User: The target is a TusA family sulfurtransferase from Caulobacteraceae.

Target sequence: MAEITIDARGHRCPVPTLRLRRAMQEAEPGDILILHASDPMARIDVPHFLSDLPADLASVETAENGDLSFRIILTGRLR

Starting antibody Fv, with heavy (HC) and light (LC) chains each numbered sequentially: VH: EVQLLESGGGLVQPGGSLRLSCAASGFTFSSYAMNWVRQAPGKGLEWVSSIYSGGSLIYYADSVKGRFTISRDNSKNTLYLQMNSLRAEDTAVYYCAGSKNDLYIEVWGQGTTVTVSS VL: DIQMTQSPSSLSASVGDRVTITCRSSQRIYKLLNWYQQKPGKAPKLLIFVASNLQSGVPSRFRGSGSETDFTLTISGLQPEDSATYYCQQALTYTSTFGGGTKVEIK

Predicted structure:
């Protein structure tokens, strides 16, 4: 099990989910992906992106400046 | 032991004001998002307001906007709710609640009762 | 704002029964729905988070399922201590909302 950090702060939609997708393609089931985003739309876009994928959204943390941190657990291989 | 302890409830006339406090212990308060959730007698849960860890990211239910002010003092591990222009429909048990994870509420207090009546 | 509709508003069942409580959202919330249990005179307690994840210490007879707009909480083998009111809560938006509650009583 690995933890993979994806930093997409300073970028707007669709960059956060595009970078997340790329990291997920290289990850193994059981890996943890930590996505950092500053675009407030990521709070909607990330759950939407994950809804049809073998991944669980384990946590969302909001920093004082509004930055978001998503903890995502990959539960299967992407096709 | 993780604990949230509300205080400041009481009987107040319509149009009056109250300030609720919630003392936190047993966890790192400054890393938690905090909430007020209320429950009118015999009714369901109603989210009232949230304040994020640093104190500047704040949200209110429409029913309380402009009348209630949420705040926190991280140096005192305390959450506050200033309630102004109180109405009979604000009568409820007010729960202090919080979590580090935005997706759900982990910790609840036992509540403090606010009664607004003539 | 996202409205949450629970049904039924109350139910009465026997020990050992399977009971199902439903929650419907007014718009897509993906899997971002939680279930809380509240016993009389007590604060609510988290049972299930993100549609189907059982909180630590919660008995395995509780199960959550669903996504998008339609969600269920199922209690398989109802026990006397499960007499309580159950609330769903959407967690998609910062202006979170609860369902109206479902009171479960033991016959």
């Amino acid at each position: 099990m690995a933890e993979i950090t994806i930093d997409a702060r300073g970028h707007r939609c669709p960059v956060p989910t595009l970078r997340l997708r790329r990291a997920m393609q290289e990850a193994e089931p059981g890996d943890i992906l930590i996505l950092h985003a500053s675009d407030p739309m990521a709070r909607i876009d990330v759950p939407h992106f994950l809804s049809d994928l073998p991944a669980d959204l384990a946590s969302v943390e909001t920093a004082e400046n509004g930055d978001l941190s998503f903890r995502i657990i990959l539960t299967g291989r992407l096709r | 032991e993780v604990q949230l302890l509300e205080s400041g409830g009481g009987l107040v006339q319509p149009g009056g004001s109250l300030r609720l406090s919630c003392a936190a212990s047993g966890f790192t308060f400054s890393s938690y998002a905090m909430n007020w959730v209320r429950q009118a007698p015999g009714k369901g849960l109603e989210w009232v307001s949230s304040i994020y860890s640093g104190g500047s990211l704040i949200y209110y239910a429409d029913s309380v906007k402009g009348r209630f002010t949420i705040s926190r003092d991280n140096s005192k591990n305390t959450l506050y709710l200033q309630m102004n222009s109180l109405r009979a429909e604000d009568t409820a048990v007010y729960y202090c609640a919080g979590s580090k994870n935005d997706l759900y509420i982990e910790v609840w207090g036992q509540g403090t009762t606010v009664t607004v009546s003539s | 704002d996202i409205q949450m509709t629970q049904s039924p508003s109350s139910l009465s069942a026997s020990v050992g029964d399977r009971v199902t409580i439903t929650c419907r959202s007014s718009q897509r919330i993906y899997k971002l729905l939680n279930w809380y249990q509240q016993k009389p005179g007590k604060a609510p307690k988290l049972l299930i988070f993100v549609a189907s994840n059982l909180q630590s210490g919660v008995p395995s007879r509780f199960r959550g399922s669903g996504s998008e707009t339609d969600f269920t909480l199922t209690i398989s083998g109802l026990q006397p201590e499960d007499s309580a009111t159950y609330y769903c809560q959407q967690a998609l938006t910062y202006t979170s909302t609860f369902g109206g509650g479902t009171k479960v009583e033991i016959k």

Expert: Every structure and binding outcome here comes from computation rather than experiment.

User: HC L103 packs against target L57, S59 and V60, and LC L32 against target P47. Does HC L103->A + LC L32->I enhance binding?

Expert: No, predicted binding drops sharply, with no reliable pose. Alanine probably leaves a gap against the target's strand, though either change could be responsible.

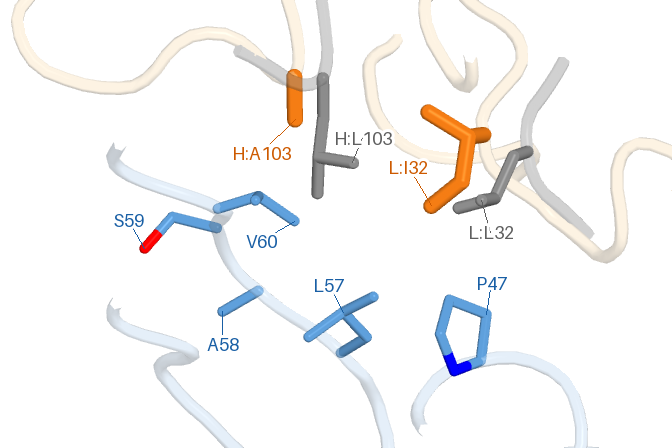
HC L103->A + LC L32->I near target P47 and L57 to V60, with old side chains gray, new ones orange and the target blue. Each close-up shows one of several predicted models, with close polar atoms joined by dashes; some don't hold up in repeat predictions, and the text doesn't count them.

User: HC D102 salt-bridges target R43 and hydrogen-bonds to V60 and T62. LC L92 contacts target R43 and I44. Does HC D102->R + LC L92->V make the binder stick better?

Expert: No, modelled binding is much worse and the pose uncertain. Arginine facing R43 would plausibly turn attraction into repulsion, but valine may also contribute.

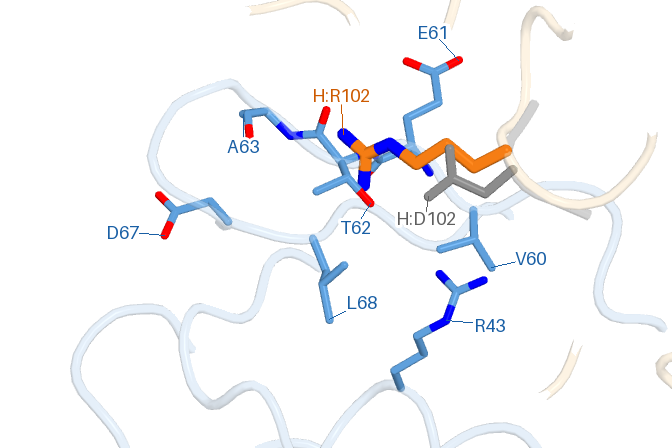
HC D102->R laid onto the earlier pose, near target R43, V60 and T62.

User: HC G54's backbone hydrogen-bonds to target E64. Would HC G54->N be preferred over the template?

Expert: No, the template is predicted to bind far better. No dependable pose emerges, perhaps because this loop needs glycine's flexibility or small size.

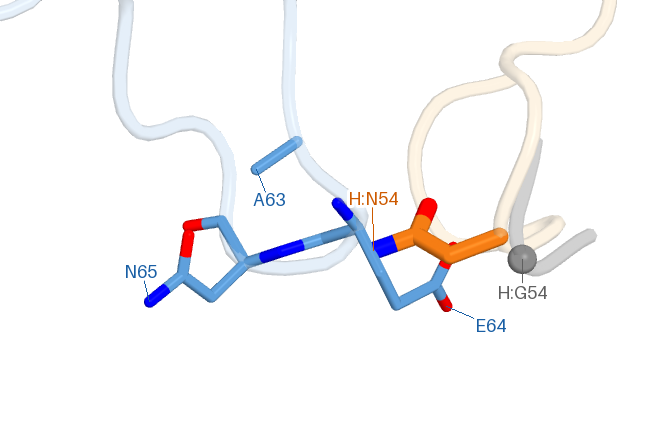
HC G54->N laid onto the earlier pose, near target A63, E64 and N65.

User: HC L57 grazes target T62 to E64. HC N101 hydrogen-bonds to the target backbone at A58 and V60. Does HC L57->S + HC N101->D enhance binding?

Expert: No, computed binding falls steeply, without a settled pose. Aspartate lacks asparagine's hydrogen-bond donor, which may matter, although serine's part is unknown.

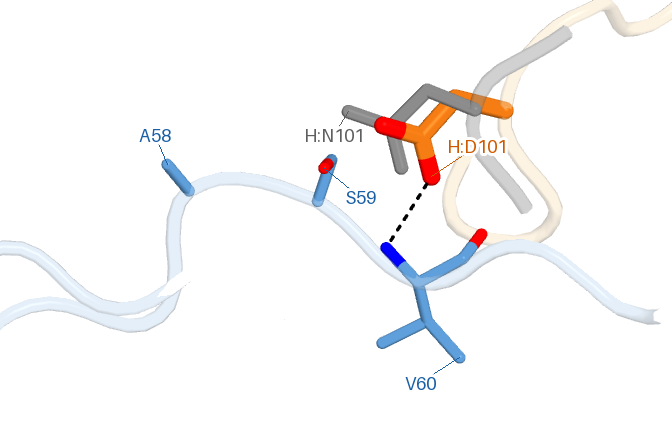
HC N101->D near target A58, S59 and V60.

User: LC Y30 packs on target P47 and H48, hydrogen-bonding to the latter. Does HC G54->S + LC Y30->F, also replacing the glycine by target E64, improve binding?

Expert: No, the prediction is much worse, with no trustworthy pose. Losing either the glycine or the tyrosine's hydroxyl could explain it.

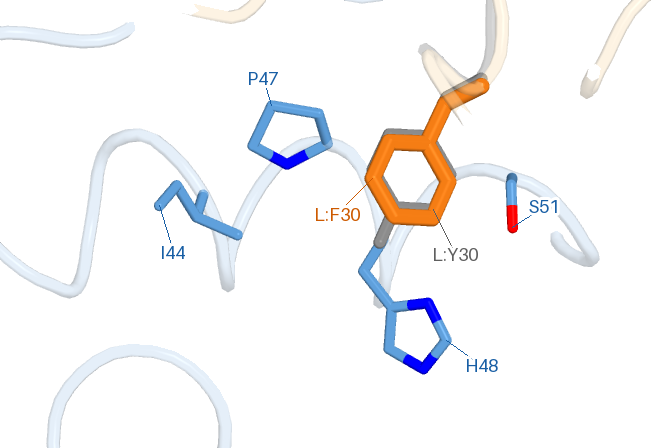
LC Y30->F near target P47, H48 and S51.

User: HC S53 only brushes target T62 and E64. Would HC S53->L be preferred?

Expert: Yes, it is predicted to bind better and becomes the template. Leucine packs against target A63, probably adding nonpolar contact beyond serine's reach.

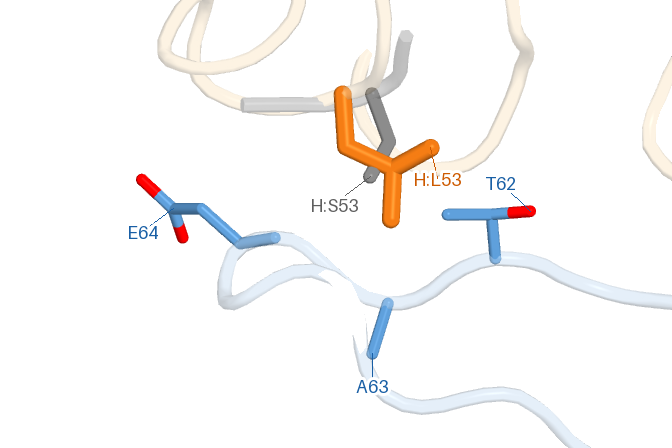
HC S53->L near target T62, A63 and E64.

User: LC R28 skims target H48 and S51, while HC L103 lies against the strand. Does HC L103->V + LC R28->H enhance binding?

Expert: No, expected binding is greatly reduced and the pose unclear. Valine may be too short for leucine's place, though histidine is not tested separately.

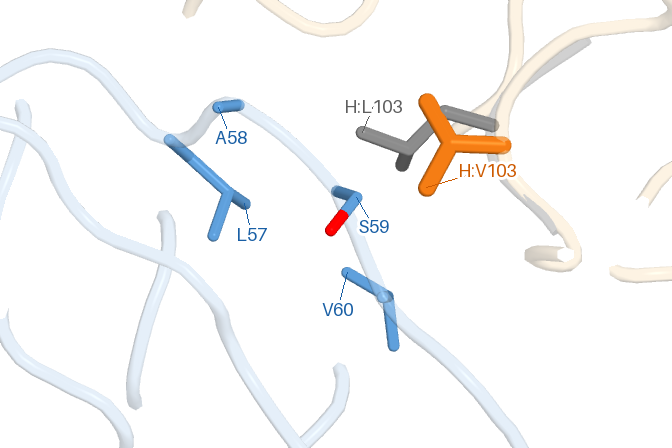
HC L103->V near target L57 to V60.

User: HC L57 now grazes target T62 and G66, and LC T93 grazes target R43. Does HC L57->S + LC T93->S make it stick better?

Expert: No, modelled binding is far worse, with no convincing pose. Such faint contacts don't explain the loss.

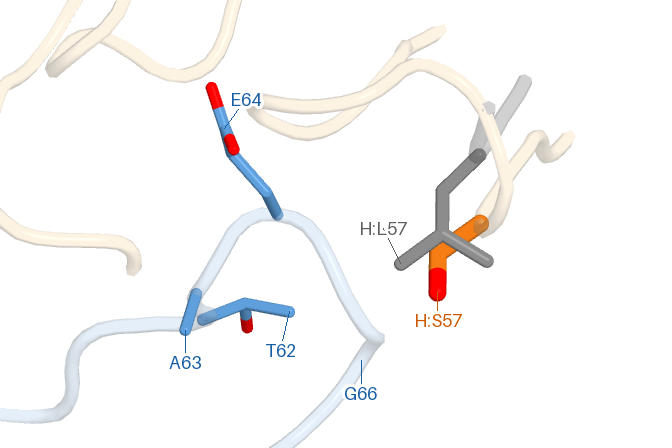
HC L57->S near target T62, E64 and G66.

User: HC L53 rests on target A63, and HC L103 on the strand. Would HC L53->S + HC L103->I be preferred?

Expert: No, the prediction strongly favors the template, and the variant's pose is unresolved. Serine undoes the earlier gain, and isoleucine's branching near the backbone may fit poorly.

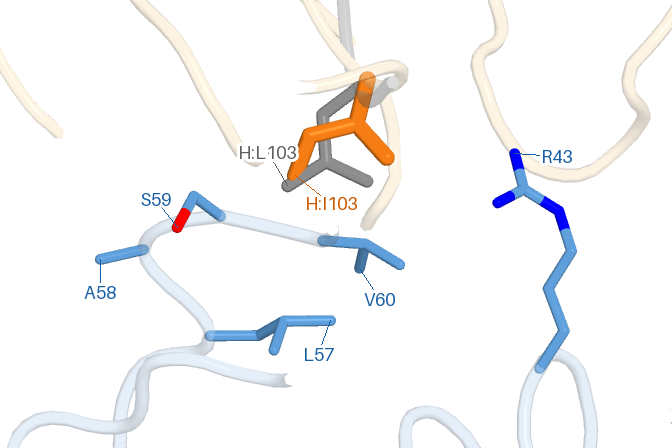
HC L103->I near target L57, S59 and V60.

User: HC D102 holds target R43 and V60 to T62, while LC I29 has no steady contact. Does HC D102->E + LC I29->V enhance binding?

Expert: Yes, predicted binding improves, and both changes carry forward. Glutamate keeps the salt bridge and hydrogen bonds and adds packing on target T62, while valine stays off the target. HC L103 gains target A58 and LC L92 gains target P47, though HC K100 stops packing on target E61. The longer acid may fit better, but its effect isn't isolated.

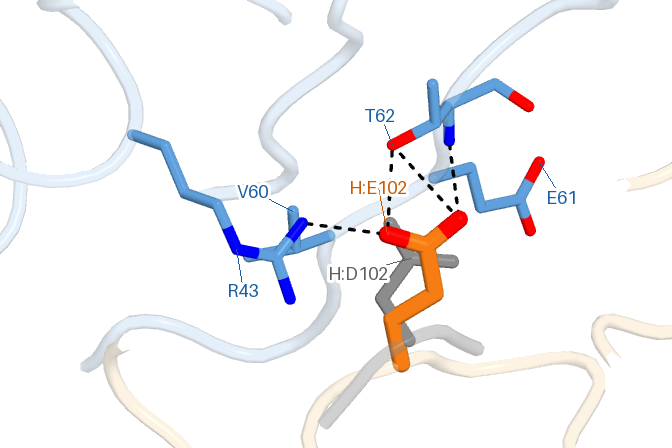
HC D102->E near target R43 and V60 to T62.

User: HC G54 now just brushes target E64, and HC N101 still bonds to the strand's backbone. Does HC G54->K + HC N101->S improve binding?

Expert: No, computed binding is much weaker, with no reliable pose. Serine may not reach the backbone, and lysine may distort the glycine's loop.

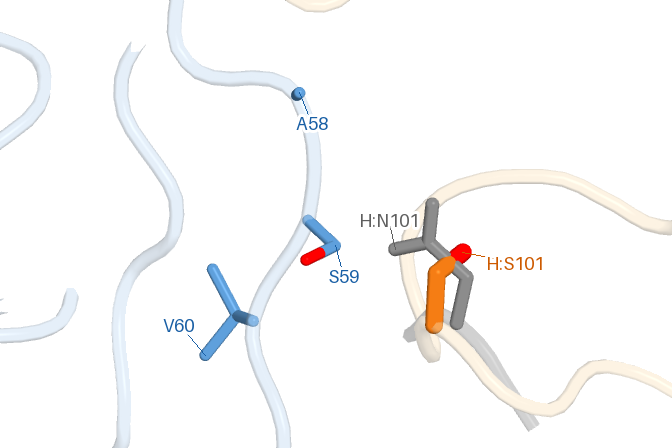
HC N101->S near target A58, S59 and V60.

User: HC Y104 has no steady contact, and LC L32 packs on target P47. Would HC Y104->K + LC L32->A be preferred?

Expert: Yes, it is expected to bind better, so the template takes both. Neither new residue steadily touches the target, and HC L103 loses target A58, so the contacts leave this gain unexplained.

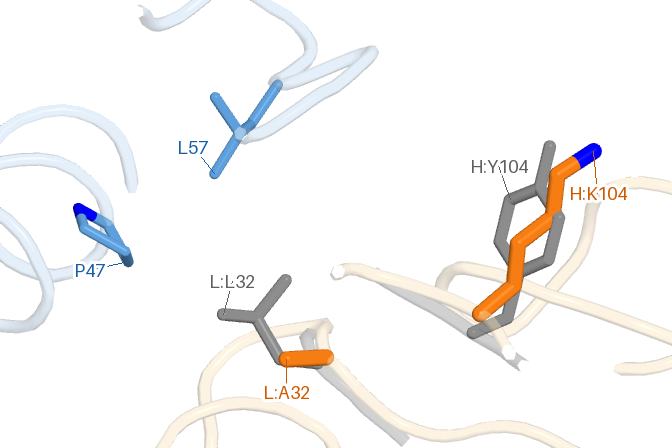
LC L32->A + HC Y104->K near target P47 and L57.

User: HC L53 packs on target A63, and LC A91 grazes target R43. Does HC L53->K + LC A91->G enhance binding?

Expert: Yes, modelled binding is stronger, and both are kept. Lysine salt-bridges target E61 and packs on T62, while glycine still only grazes R43. The charge pairing is a likely reason, though glycine could contribute.

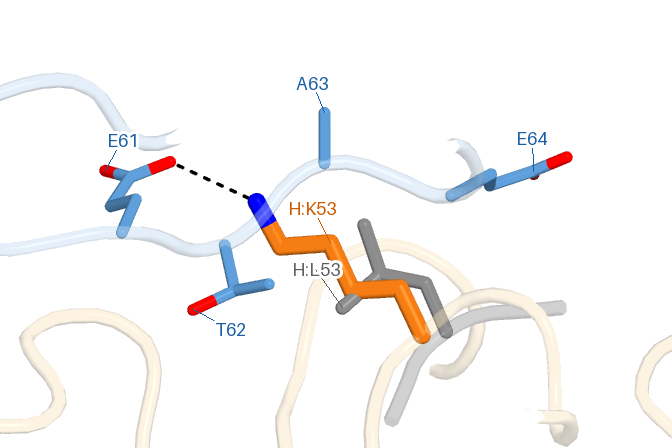
HC L53->K near target E61, T62 and A63.

User: LC Y94 packs on target R43 and hydrogen-bonds to T62, and HC G54 borders target E64. Does HC G54->S + LC Y94->R make it stick better?

Expert: No, predicted binding worsens greatly and the pose is doubtful. Arginine may repel R43, but replacing G54 is already costly alone with asparagine.

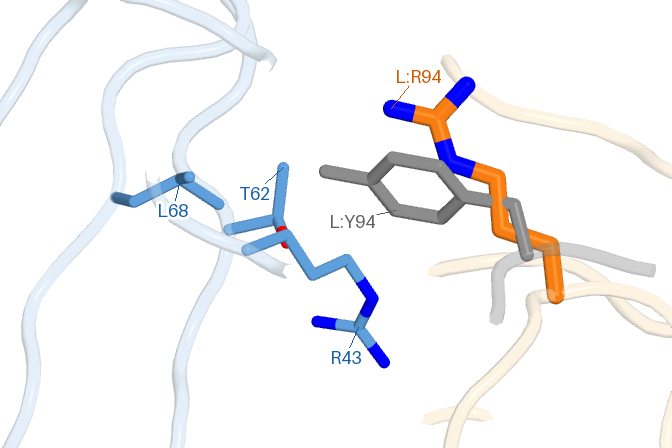
LC Y94->R near target R43, T62 and L68.

User: HC E102 and LC Y94 both contact target R43 and T62. Would HC E102->L + LC Y94->S be preferred?

Expert: No, the template is far ahead in the prediction, and the variant finds no dependable pose. Removing both the acid and the ring probably leaves R43 poorly held.

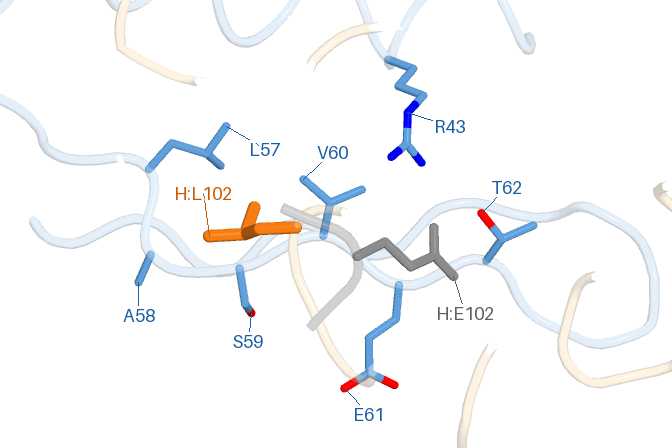
HC E102->L laid onto the earlier pose, near target R43, V60 and T62.

User: HC K53 pairs with target E61, and HC L103 still covers the strand. Does HC K53->S + HC L103->I enhance binding?

Expert: No, computed binding drops heavily, with no settled pose. Serine cannot form the salt bridge, and isoleucine may again be the wrong shape.

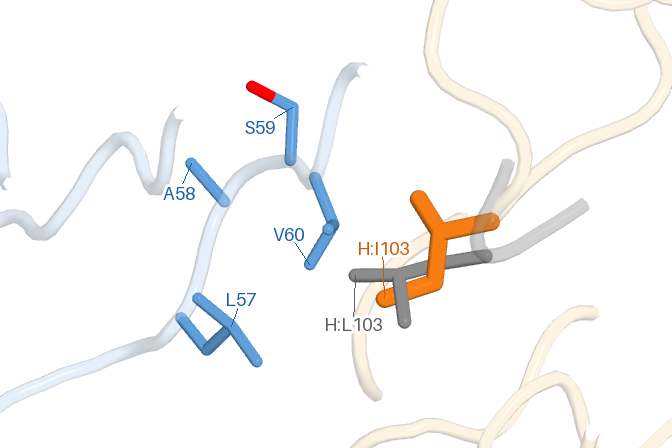
HC L103->I near target L57 to V60.

User: HC K53 contacts target E61 and T62, and LC Y30 contacts target P47, H48 and S51. Does HC K53->Y + LC Y30->F improve binding?

Expert: No, it is predicted to be much worse. Tyrosine still packs on T62 and phenylalanine on the helix, but the H48 hydrogen bond disappears, as do the E61 salt bridges from both HC K53 and HC K100. Packing apparently cannot replace these polar contacts.

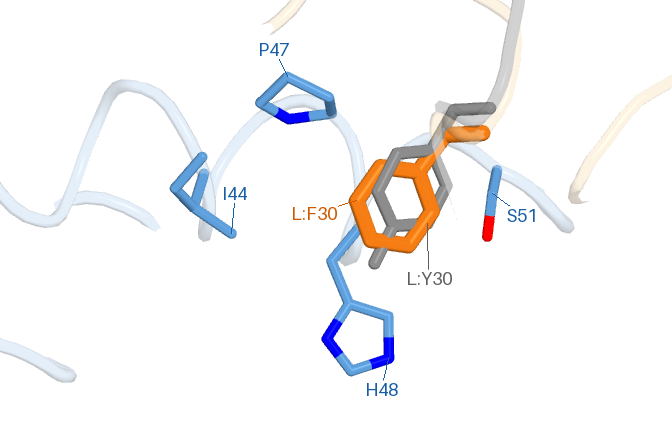
LC Y30->F near target P47, H48 and S51.

User: HC N101 packs on target S59 and bonds to the A58 and V60 backbone. Would HC N101->D alone be preferred?

Expert: No, the template is expected to bind far better, and the variant's pose is uncertain. With nearly the same shape, aspartate probably suffers from lacking the amide donor and bringing negative charge beside backbone carbonyls.

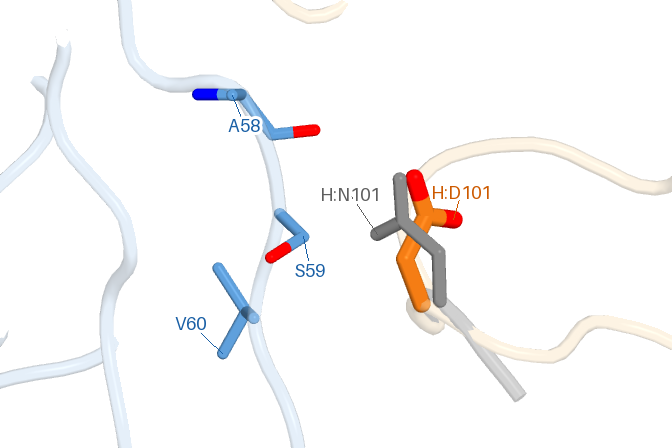
HC N101->D near target A58, S59 and V60.

User: Which design is best overall?

Expert: The template from round 13, which has a confidently modelled interface and is predicted to bind far better than the start. It carries HC S53->K + HC D102->E + HC Y104->K + LC I29->V + LC L32->A + LC A91->G.

Final sequence: VH: EVQLLESGGGLVQPGGSLRLSCAASGFTFSSYAMNWVRQAPGKGLEWVSSIYKGGSLIYYADSVKGRFTISRDNSKNTLYLQMNSLRAEDTAVYYCAGSKNELKIEVWGQGTTVTVSS VL: DIQMTQSPSSLSASVGDRVTITCRSSQRVYKALNWYQQKPGKAPKLLIFVASNLQSGVPSRFRGSGSETDFTLTISGLQPEDSATYYCQQGLTYTSTFGGGTKVEIK

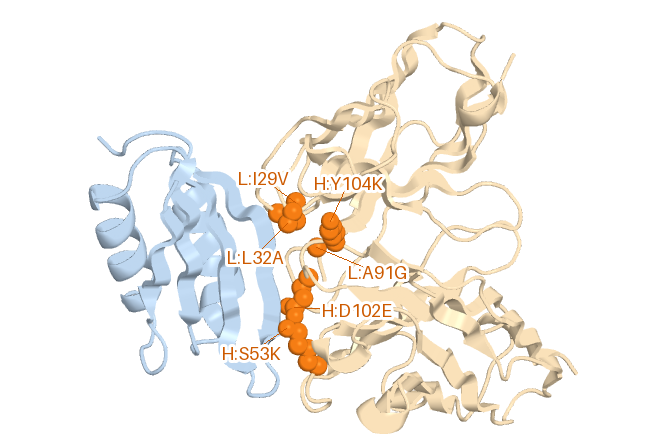
The final complex, with the target pale blue, the binder pale orange and changed side chains as orange spheres.

User: What does this target want from a binder?

Expert: Along the target's strand, the predictions favor an amide at HC 101 for the A58 and V60 backbone, and leucine at HC 103 against L57, S59 and V60. They favor an acid at HC 102, with glutamate in the best design, linking that strand to target R43, and lysines at HC 53 and HC 100 facing target E61.

On the target's helix, they favor LC Y30 against P47, H48 and S51, LC L92 against I44 and P47, and LC Y94 spanning R43 and the strand's T62.

They most clearly disfavor HC G54->N and HC N101->D, each tested alone. Paired changes also argue, less directly, against other replacements of HC G54 or HC L57, shorter or beta-branched residues at HC 103, positive charge beside target R43, and dropping LC Y30's hydroxyl.